Substitutions in a nanobody against the nucleotidase YjjG

The nanobody in these notes covers a mixed surface on the bacterial pyrimidine 5'-nucleotidase YjjG: an exposed strand edge, a group of aromatic side chains from nearby helices and loops, and loops rich in charged residues. All structures and outcomes here are computed, and none comes from a binding measurement.

Target sequence: MKTYRAILFDLFDTVVDFHAERLPQVRIGEQTLFSTSGVVYDVLREYAPHIAFDAFYDAFRESWRQIEARRKAELREYPSPVRFRRLLELLQLEALPEDVVERLVRAHMETWARGADLPEENRRLLVRARERFRLGLVSNFDHPPTARRILRDFGIHDLFETIVISAEVPWRKPHREIFFRALAPLGVSPREVLFVGDTFEADILGAKSIGMDAAWLNRRGEEVPDDGVDPDYVISRLDELAVVLGL

Starting nanobody: EVQLLESGGGEVQPGGSLRLSCAASGFTFRNWILSWYRQAPGKQREWVSTIRVNGRIEYAESVKGRFTISRDNAKNTLYLQMSSLRAEDTAVYYCATREDNSDTQRSDFEMYWGQGTLVTVKP

In silico complex, binder last:
Amino acid sequence: MKTYRAILFDLFDTVVDFHAERLPQVRIGEQTLFSTSGVVYDVLREYAPHIAFDAFYDAFRESWRQIEARRKAELREYPSPVRFRRLLELLQLEALPEDVVERLVRAHMETWARGADLPEENRRLLVRARERFRLGLVSNFDHPPTARRILRDFGIHDLFETIVISAEVPWRKPHREIFFRALAPLGVSPREVLFVGDTFEADILGAKSIGMDAAWLNRRGEEVPDDGVDPDYVISRLDELAVVLGL
Amino acid sequence: EVQLLESGGGEVQPGGSLRLSCAASGFTFRNWILSWYRQAPGKQREWVSTIRVNGRIEYAESVKGRFTISRDNAKNTLYLQMSSLRAEDTAVYYCATREDNSDTQRSDFEMYWGQGTLVTVKP
Repeated sequence: MKTYRAILFDLFDTVVDFHAERLPQVRIGEQTLFSTSGVVYDVLREYAPHIAFDAFYDAFRESWRQIEARRKAELREYPSPVRFRRLLELLQLEALPEDVVERLVRAHMETWARGADLPEENRRLLVRARERFRLGLVSNFDHPPTARRILRDFGIHDLFETIVISAEVPWRKPHREIFFRALAPLGVSPREVLFVGDTFEADILGAKSIGMDAAWLNRRGEEVPDDGVDPDYVISRLDELAVVLGL
Repeated sequence: EVQLLESGGGEVQPGGSLRLSCAASGFTFRNWILSWYRQAPGKQREWVSTIRVNGRIEYAESVKGRFTISRDNAKNTLYLQMSSLRAEDTAVYYCATREDNSDTQRSDFEMYWGQGTLVTVKP
């Protein structure tokens, strides 16, 4: 077994699961979706009662689509207020003050967080790993306060010596800078680190590109991508790391 | 196009058992999250159970211990084994699915639904 000094984890759908089905339902035509849009709309309606939900929802989707396209093209994170400012621009409400943007972000993020769940086996794995390894988190996420609140609410915040969230960097995985931001406080070289994540391109290719070992949490049962890079380990549940790490 | 077709509903005595099936097509079944919901007359549609791609399963508290969700990826079929059925389990049961999307910056998640199958537990 290779000996590591530190283990870095992706956060959502690696340590903390996201269950979209816990979000409110909205109807769009004949479709039912799980969405924060209804809660966000209720807040926006206080300032702009003339906007129908359908027009709002079109802008709600388009604002996310535009920001996501930029995230992918630039490997740059855009904090949640940027997306919601874009929402207001699409609705010709850009004159509304910044505290309205903050209310929309809060409504969205408080609602979104209802989907978060920490499997007990993941908690146990992290507690055991902390006894032998330094632990860190590296998350592509657009609202650092929500991520930190979720960690505190589940009682796992203090297990991690470093917590790097892309909106504070502002580079996102697989950009090398976010990984080095996590490594610097730990004082370790990449070769002494195992990176654990569920997203092949962001986590596995990202970690390998700077010389870390990588464990792919293949929670979807996919074939390993044929791009010439193999993860050092493949697991289907996080608690399987106990075998990998000899815990 | 995503298609979900439920079957296996019917009438049953209290304490009895039924097995619901959901035949799926139009998507990569093994990579999607699958759920059962139900809707009793005059009530909101309620979540029953979910099985994730990696096999993690969750149940609503009202059915835990009595219902078992499973998936057969070779047959593209979702199942719900129901036992110890009670009058309050009477409902139309819906199969539902969504992509297992790891982009946590999304604000909405499209669900796909079947037409439902009626389960009636006799008084």

Numbering runs sequentially along each chain and follows no antibody scheme. Each candidate is made from, and compared with, the parent sequence, meaning the best design so far.

The first candidate carries N54L in CDR2, and its predicted recognition of the target is poorer. The asparagine hydrogen bonds to the backbone of target S236 and pairs its own backbone with that of R219. Leucine rests against target R219 and R220 but makes neither bond, and nonpolar contact appears to be a poor replacement. N54 stays.

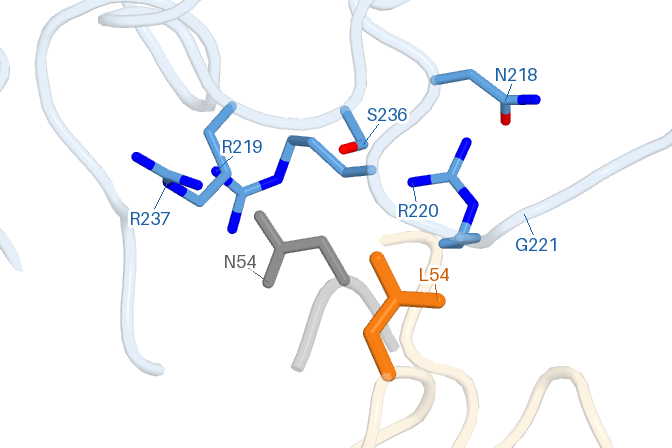
N54L near target R219, R220 and S236, with the old side chain gray, the new one orange and target residues blue. Only one of the repeated predictions is pictured each time, with dashes for its possible hydrogen bonds; the description keeps to bonds found in a majority of the models.

The M111I candidate, changed in CDR3, is predicted to bind more tightly than the parent sequence. Methionine lies against target F34 alone. Isoleucine touches target Q25, T32, L33 and F34 and forms a backbone hydrogen bond with T32. Beta-branched residues favor an extended backbone, which plausibly helps this segment pair with the target's strand. M111I is carried forward.

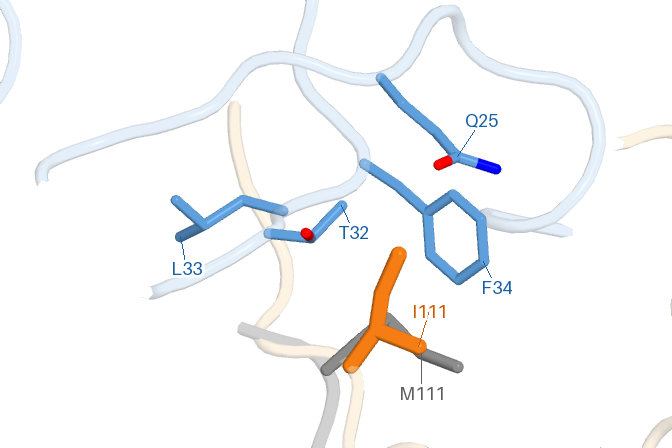
M111I beside target Q25, T32, L33 and F34.

As a variant of the new parent sequence, S107G in CDR3 is a stronger binder in the model. Glycine gives up serine's contact with target F60 and its hydrogen bond to R83, while keeping the backbone bonds to S35 and T36. Nearby, binder T104 shifts from target F12 to F18, and binder Q105 moves a backbone bond from target W64 to H108. The loop may settle better without the hydroxyl. S107G is kept.

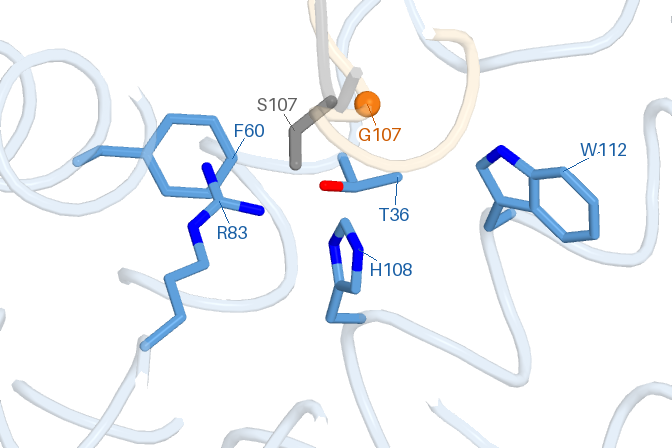
S107G with target T36, F60, R83, H108 and W112.

The candidate combining R98Y and S102R, both in CDR3, is predicted to be a far better binder than the parent sequence. Tyrosine 98 keeps the arginine's contacts with target A20 and F34, and replaces its salt bridge to E21 with hydrogen bonds to E21 and the A20 backbone. Serine 102 only grazes target R220, whereas arginine reaches salt bridges with target D198 and E222, despite the positive R219 and R220 nearby. Either substitution could account for the gain, as neither is tested alone. Both are carried forward.

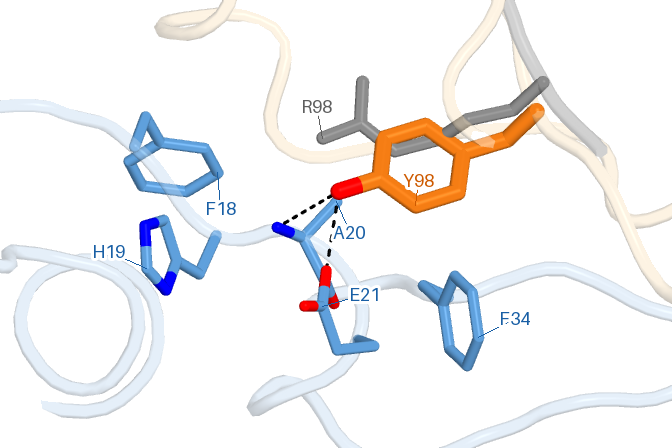
R98Y beside target A20, E21 and F34.

When D108V is introduced in CDR3, the modelled complex is about as tight as before. Aspartate hydrogen bonds to target S35 and Y57 and lies against Y57 and F60. Valine loses the bonds, keeps both aromatic contacts and adds target L33. Polar and nonpolar contact seem to trade evenly, and the parent sequence stands.

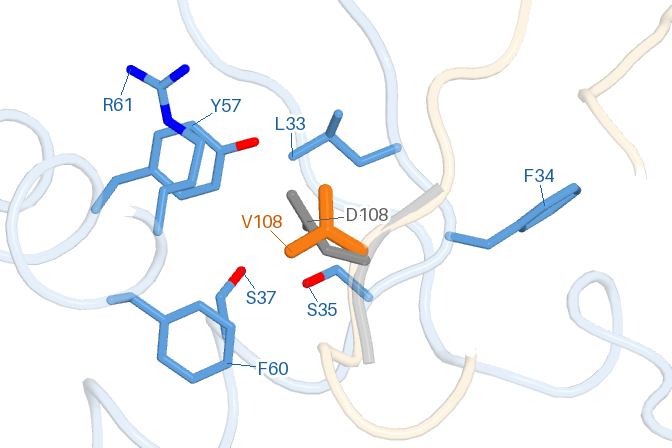
D108V among target L33, S35, Y57 and F60.

The next candidate is built with R52Q in CDR2 and R106D in CDR3, and it is the weaker binder by prediction. Glutamine 52 still touches target H19 but loses the hydrogen bond to it and the salt bridge to E21. Aspartate 106 stays against target W64 but lacks the backbone bond to R83. Binder R102 also loses its bridge to target D198. The cost cannot be divided between the substitutions, and both are dropped.

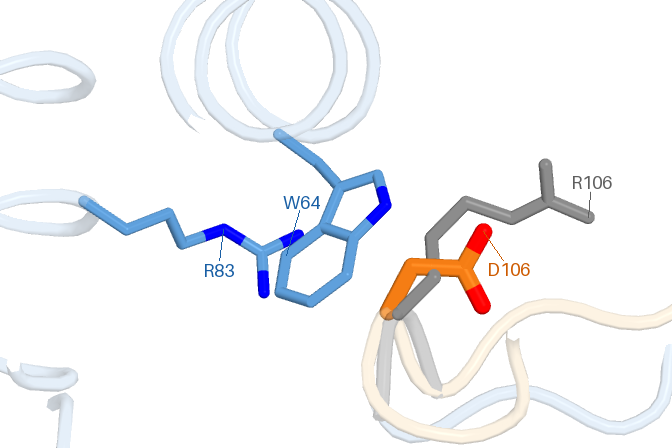
R106D beside target W64 and R83.

In the E58Y candidate, changed in CDR2, predicted recognition of the target is intact. Glutamate hydrogen bonds to target H19 but sits close to the acidic E21 and D117. Tyrosine removes that repulsion, leans on H19 and bonds to D117. Meanwhile binder R52 loses its bonds to target H19 and E21, which may cancel the benefit. E58 stays.

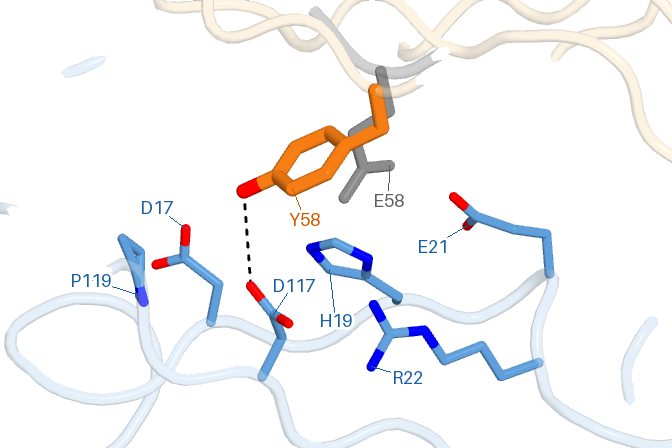
E58Y with target H19, E21 and D117.

The G107L candidate is expected to bind about as tightly as the parent sequence. Leucine reaches target F60, R61 and W64, but the backbone bonds to S35 and T36 disappear, as do those from binder R102 to target D198. A large side chain evidently fits, so small size alone is unlikely to explain glycine's advantage over serine. Glycine is retained.

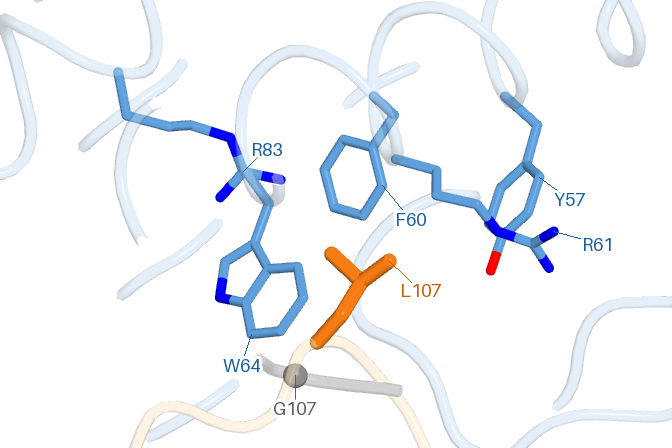
G107L near target F60, R61 and W64, with the old binder laid onto the new pose.

As a variant of the parent sequence, the CDR3 pair T104I and D108V is computed to be an equally effective binder. Isoleucine 104 keeps threonine's contact with target F18 and its backbone bond to W112, and adds side-chain contact with F12 and W112. Valine 108 again exchanges two hydrogen bonds for contact with target L33. The added nonpolar surface brings no net gain, and neither substitution is adopted.

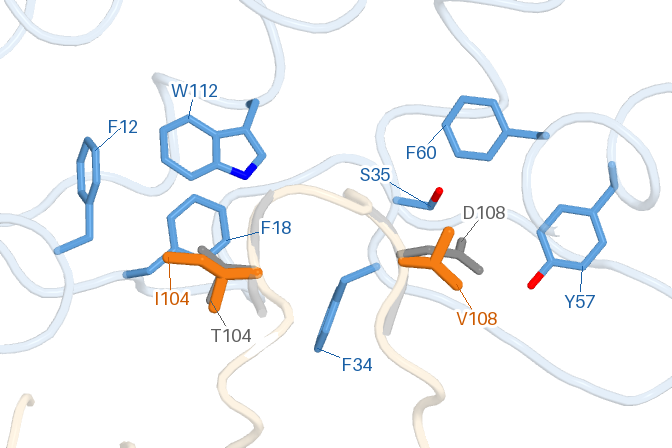
D108V and T104I with target F12, F18, Y57, F60 and W112.

With T104Y alone, the candidate is modelled as being as good a binder as the parent sequence. The ring touches target F12, D13 and W112 in addition to F18, and the backbone bond to W112 persists. Threonine, isoleucine and tyrosine all keep that bond, which may matter more than the side chain does. T104 stays.

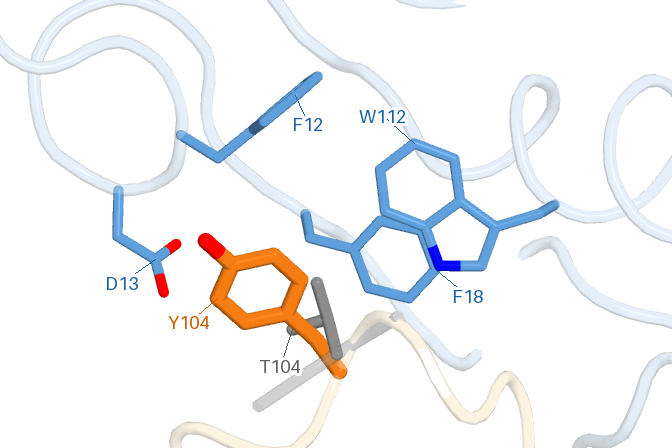
T104Y among target F12, D13, F18 and W112.

When R52L is introduced, the predicted strength of the complex is essentially no different. Leucine loses the hydrogen bond to target H19 and the salt bridge to E21, but rests against D17 and H19. Binder T50 picks up a hydrogen bond to target E21, perhaps compensating. Arginine thus looks dispensable here, which casts suspicion on R106D in the earlier pair, although glutamine need not behave like leucine. The parent sequence is unchanged.

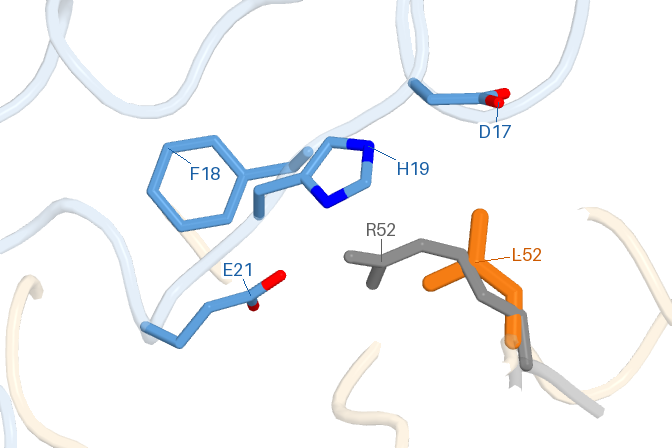
R52L beside target D17, H19 and E21.

The I111Y candidate, built from the same parent sequence, is predicted to be the weaker binder. Tyrosine preserves the backbone bonds to target Q31 and T32 and still touches T32 and F34, but loses Q25 and L33. Binder framework residue W113 also loses its hydrogen bond to target T32. Like methionine, tyrosine covers less of the strand surface than isoleucine, suggesting that shape counts for more than bulk. I111 stays.

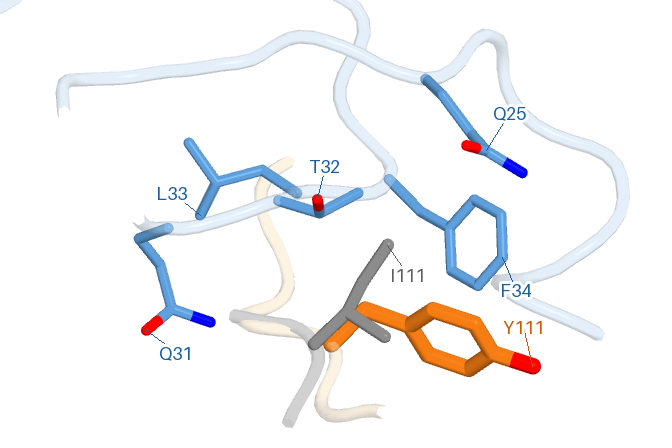
I111Y against target Q25, Q31, T32, L33 and F34.

In the V53Y candidate, changed in CDR2, computed recognition of the target is poorer. Valine touches target R219, while tyrosine adds a hydrogen bond to it and contact with R220. Binder N54 loses its own contact with R219, so the ring may displace its neighbor, but the contacts do not clearly explain the result. V53 stays.

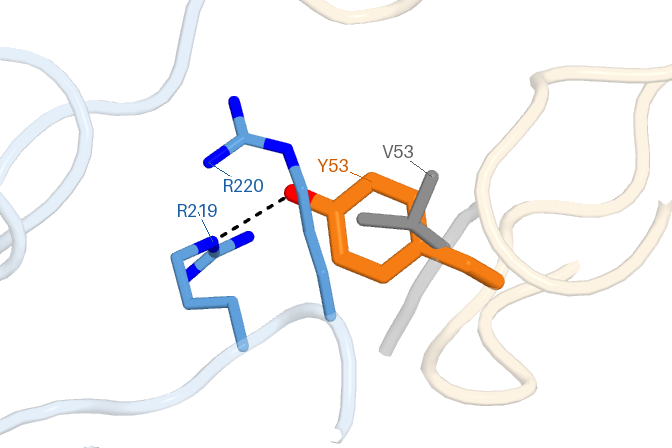
V53Y beside target R219 and R220.

The candidate with N101T and R106P, both in CDR3, is predicted to bind less tightly than the parent sequence. Position 101 hardly meets the target with either side chain. Proline 106 keeps the contact with target W64 and the backbone bond to R83. The losses lie elsewhere, between binder N54 and target R219 and between binder R102 and target D198. Proline may restrict the loop, but its effect is not isolated. Neither substitution is kept.

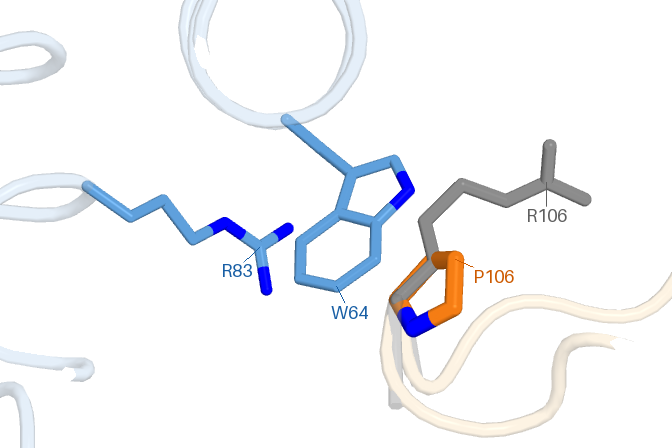
R106P with target W64 and R83.

As a variant of the parent sequence, D100Y in CDR3 is a weaker binder in the model. Aspartate forms salt bridges with target R219 and R220 and a backbone bond to R220. Tyrosine gives these up for a hydrogen bond to target D13 and contact with D13 and R220. A negative charge probably suits this arginine pair better, especially with binder R102 close by. D100 stays.

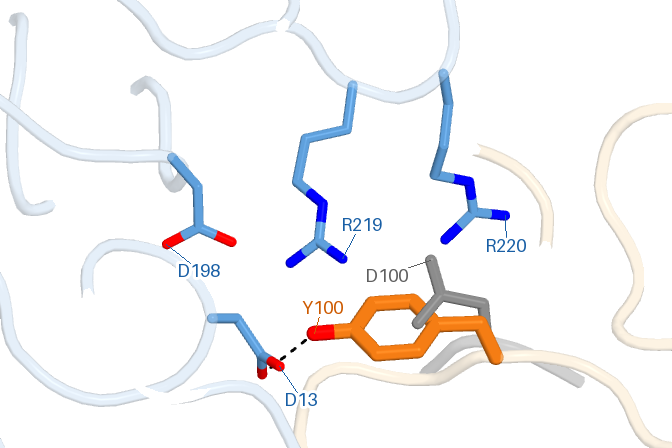
D100Y among target D13, D198, R219 and R220.

The best design overall carries R98Y, S102R, S107G and M111I. It is predicted to bind far better than the starting nanobody, and its interface is modelled with confidence.

Final nanobody: EVQLLESGGGEVQPGGSLRLSCAASGFTFRNWILSWYRQAPGKQREWVSTIRVNGRIEYAESVKGRFTISRDNAKNTLYLQMSSLRAEDTAVYYCATYEDNRDTQRGDFEIYWGQGTLVTVKP

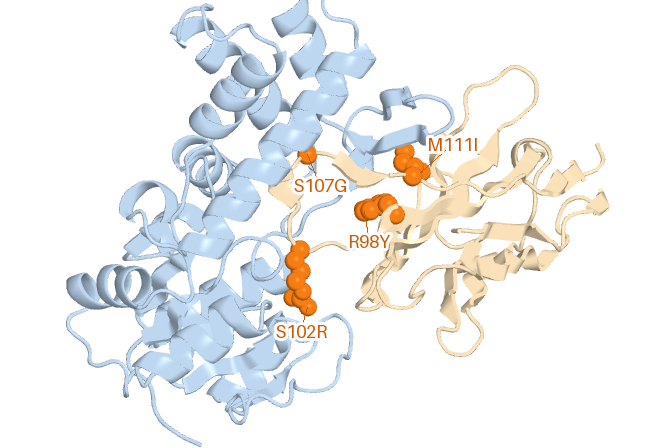
The whole final complex, with the target pale blue, the binder pale orange and the side chains that differ from the start as orange spheres.

The predictions favor a binder whose CDR3 follows the target's strand edge, with backbone bonds from binder positions 107, 109 and 111 to the stretch from target Q31 to T36. Position 111 does best with isoleucine, ahead of methionine and tyrosine. Position 107 prefers glycine to serine and also accepts leucine. Binder F109, never varied, lies against target F18, A20 and L23. At the charged loops, the favored arrangement is an aspartate at 100 facing target R219 and R220 and an arginine at 102 facing D198 and E222. That arginine is supported only jointly with tyrosine 98, which sits over target A20, E21 and F34.

Binder positions 52, 58, 104 and 108 tolerate the hydrophobic or aromatic replacements tried, without predicted gain. The predictions disfavor tyrosine at 53, 100 or 111, leucine in place of asparagine 54, and both pairs that replace R106. On this surface, they reward fitted shape, backbone pairing and complementary charge more than added bulk.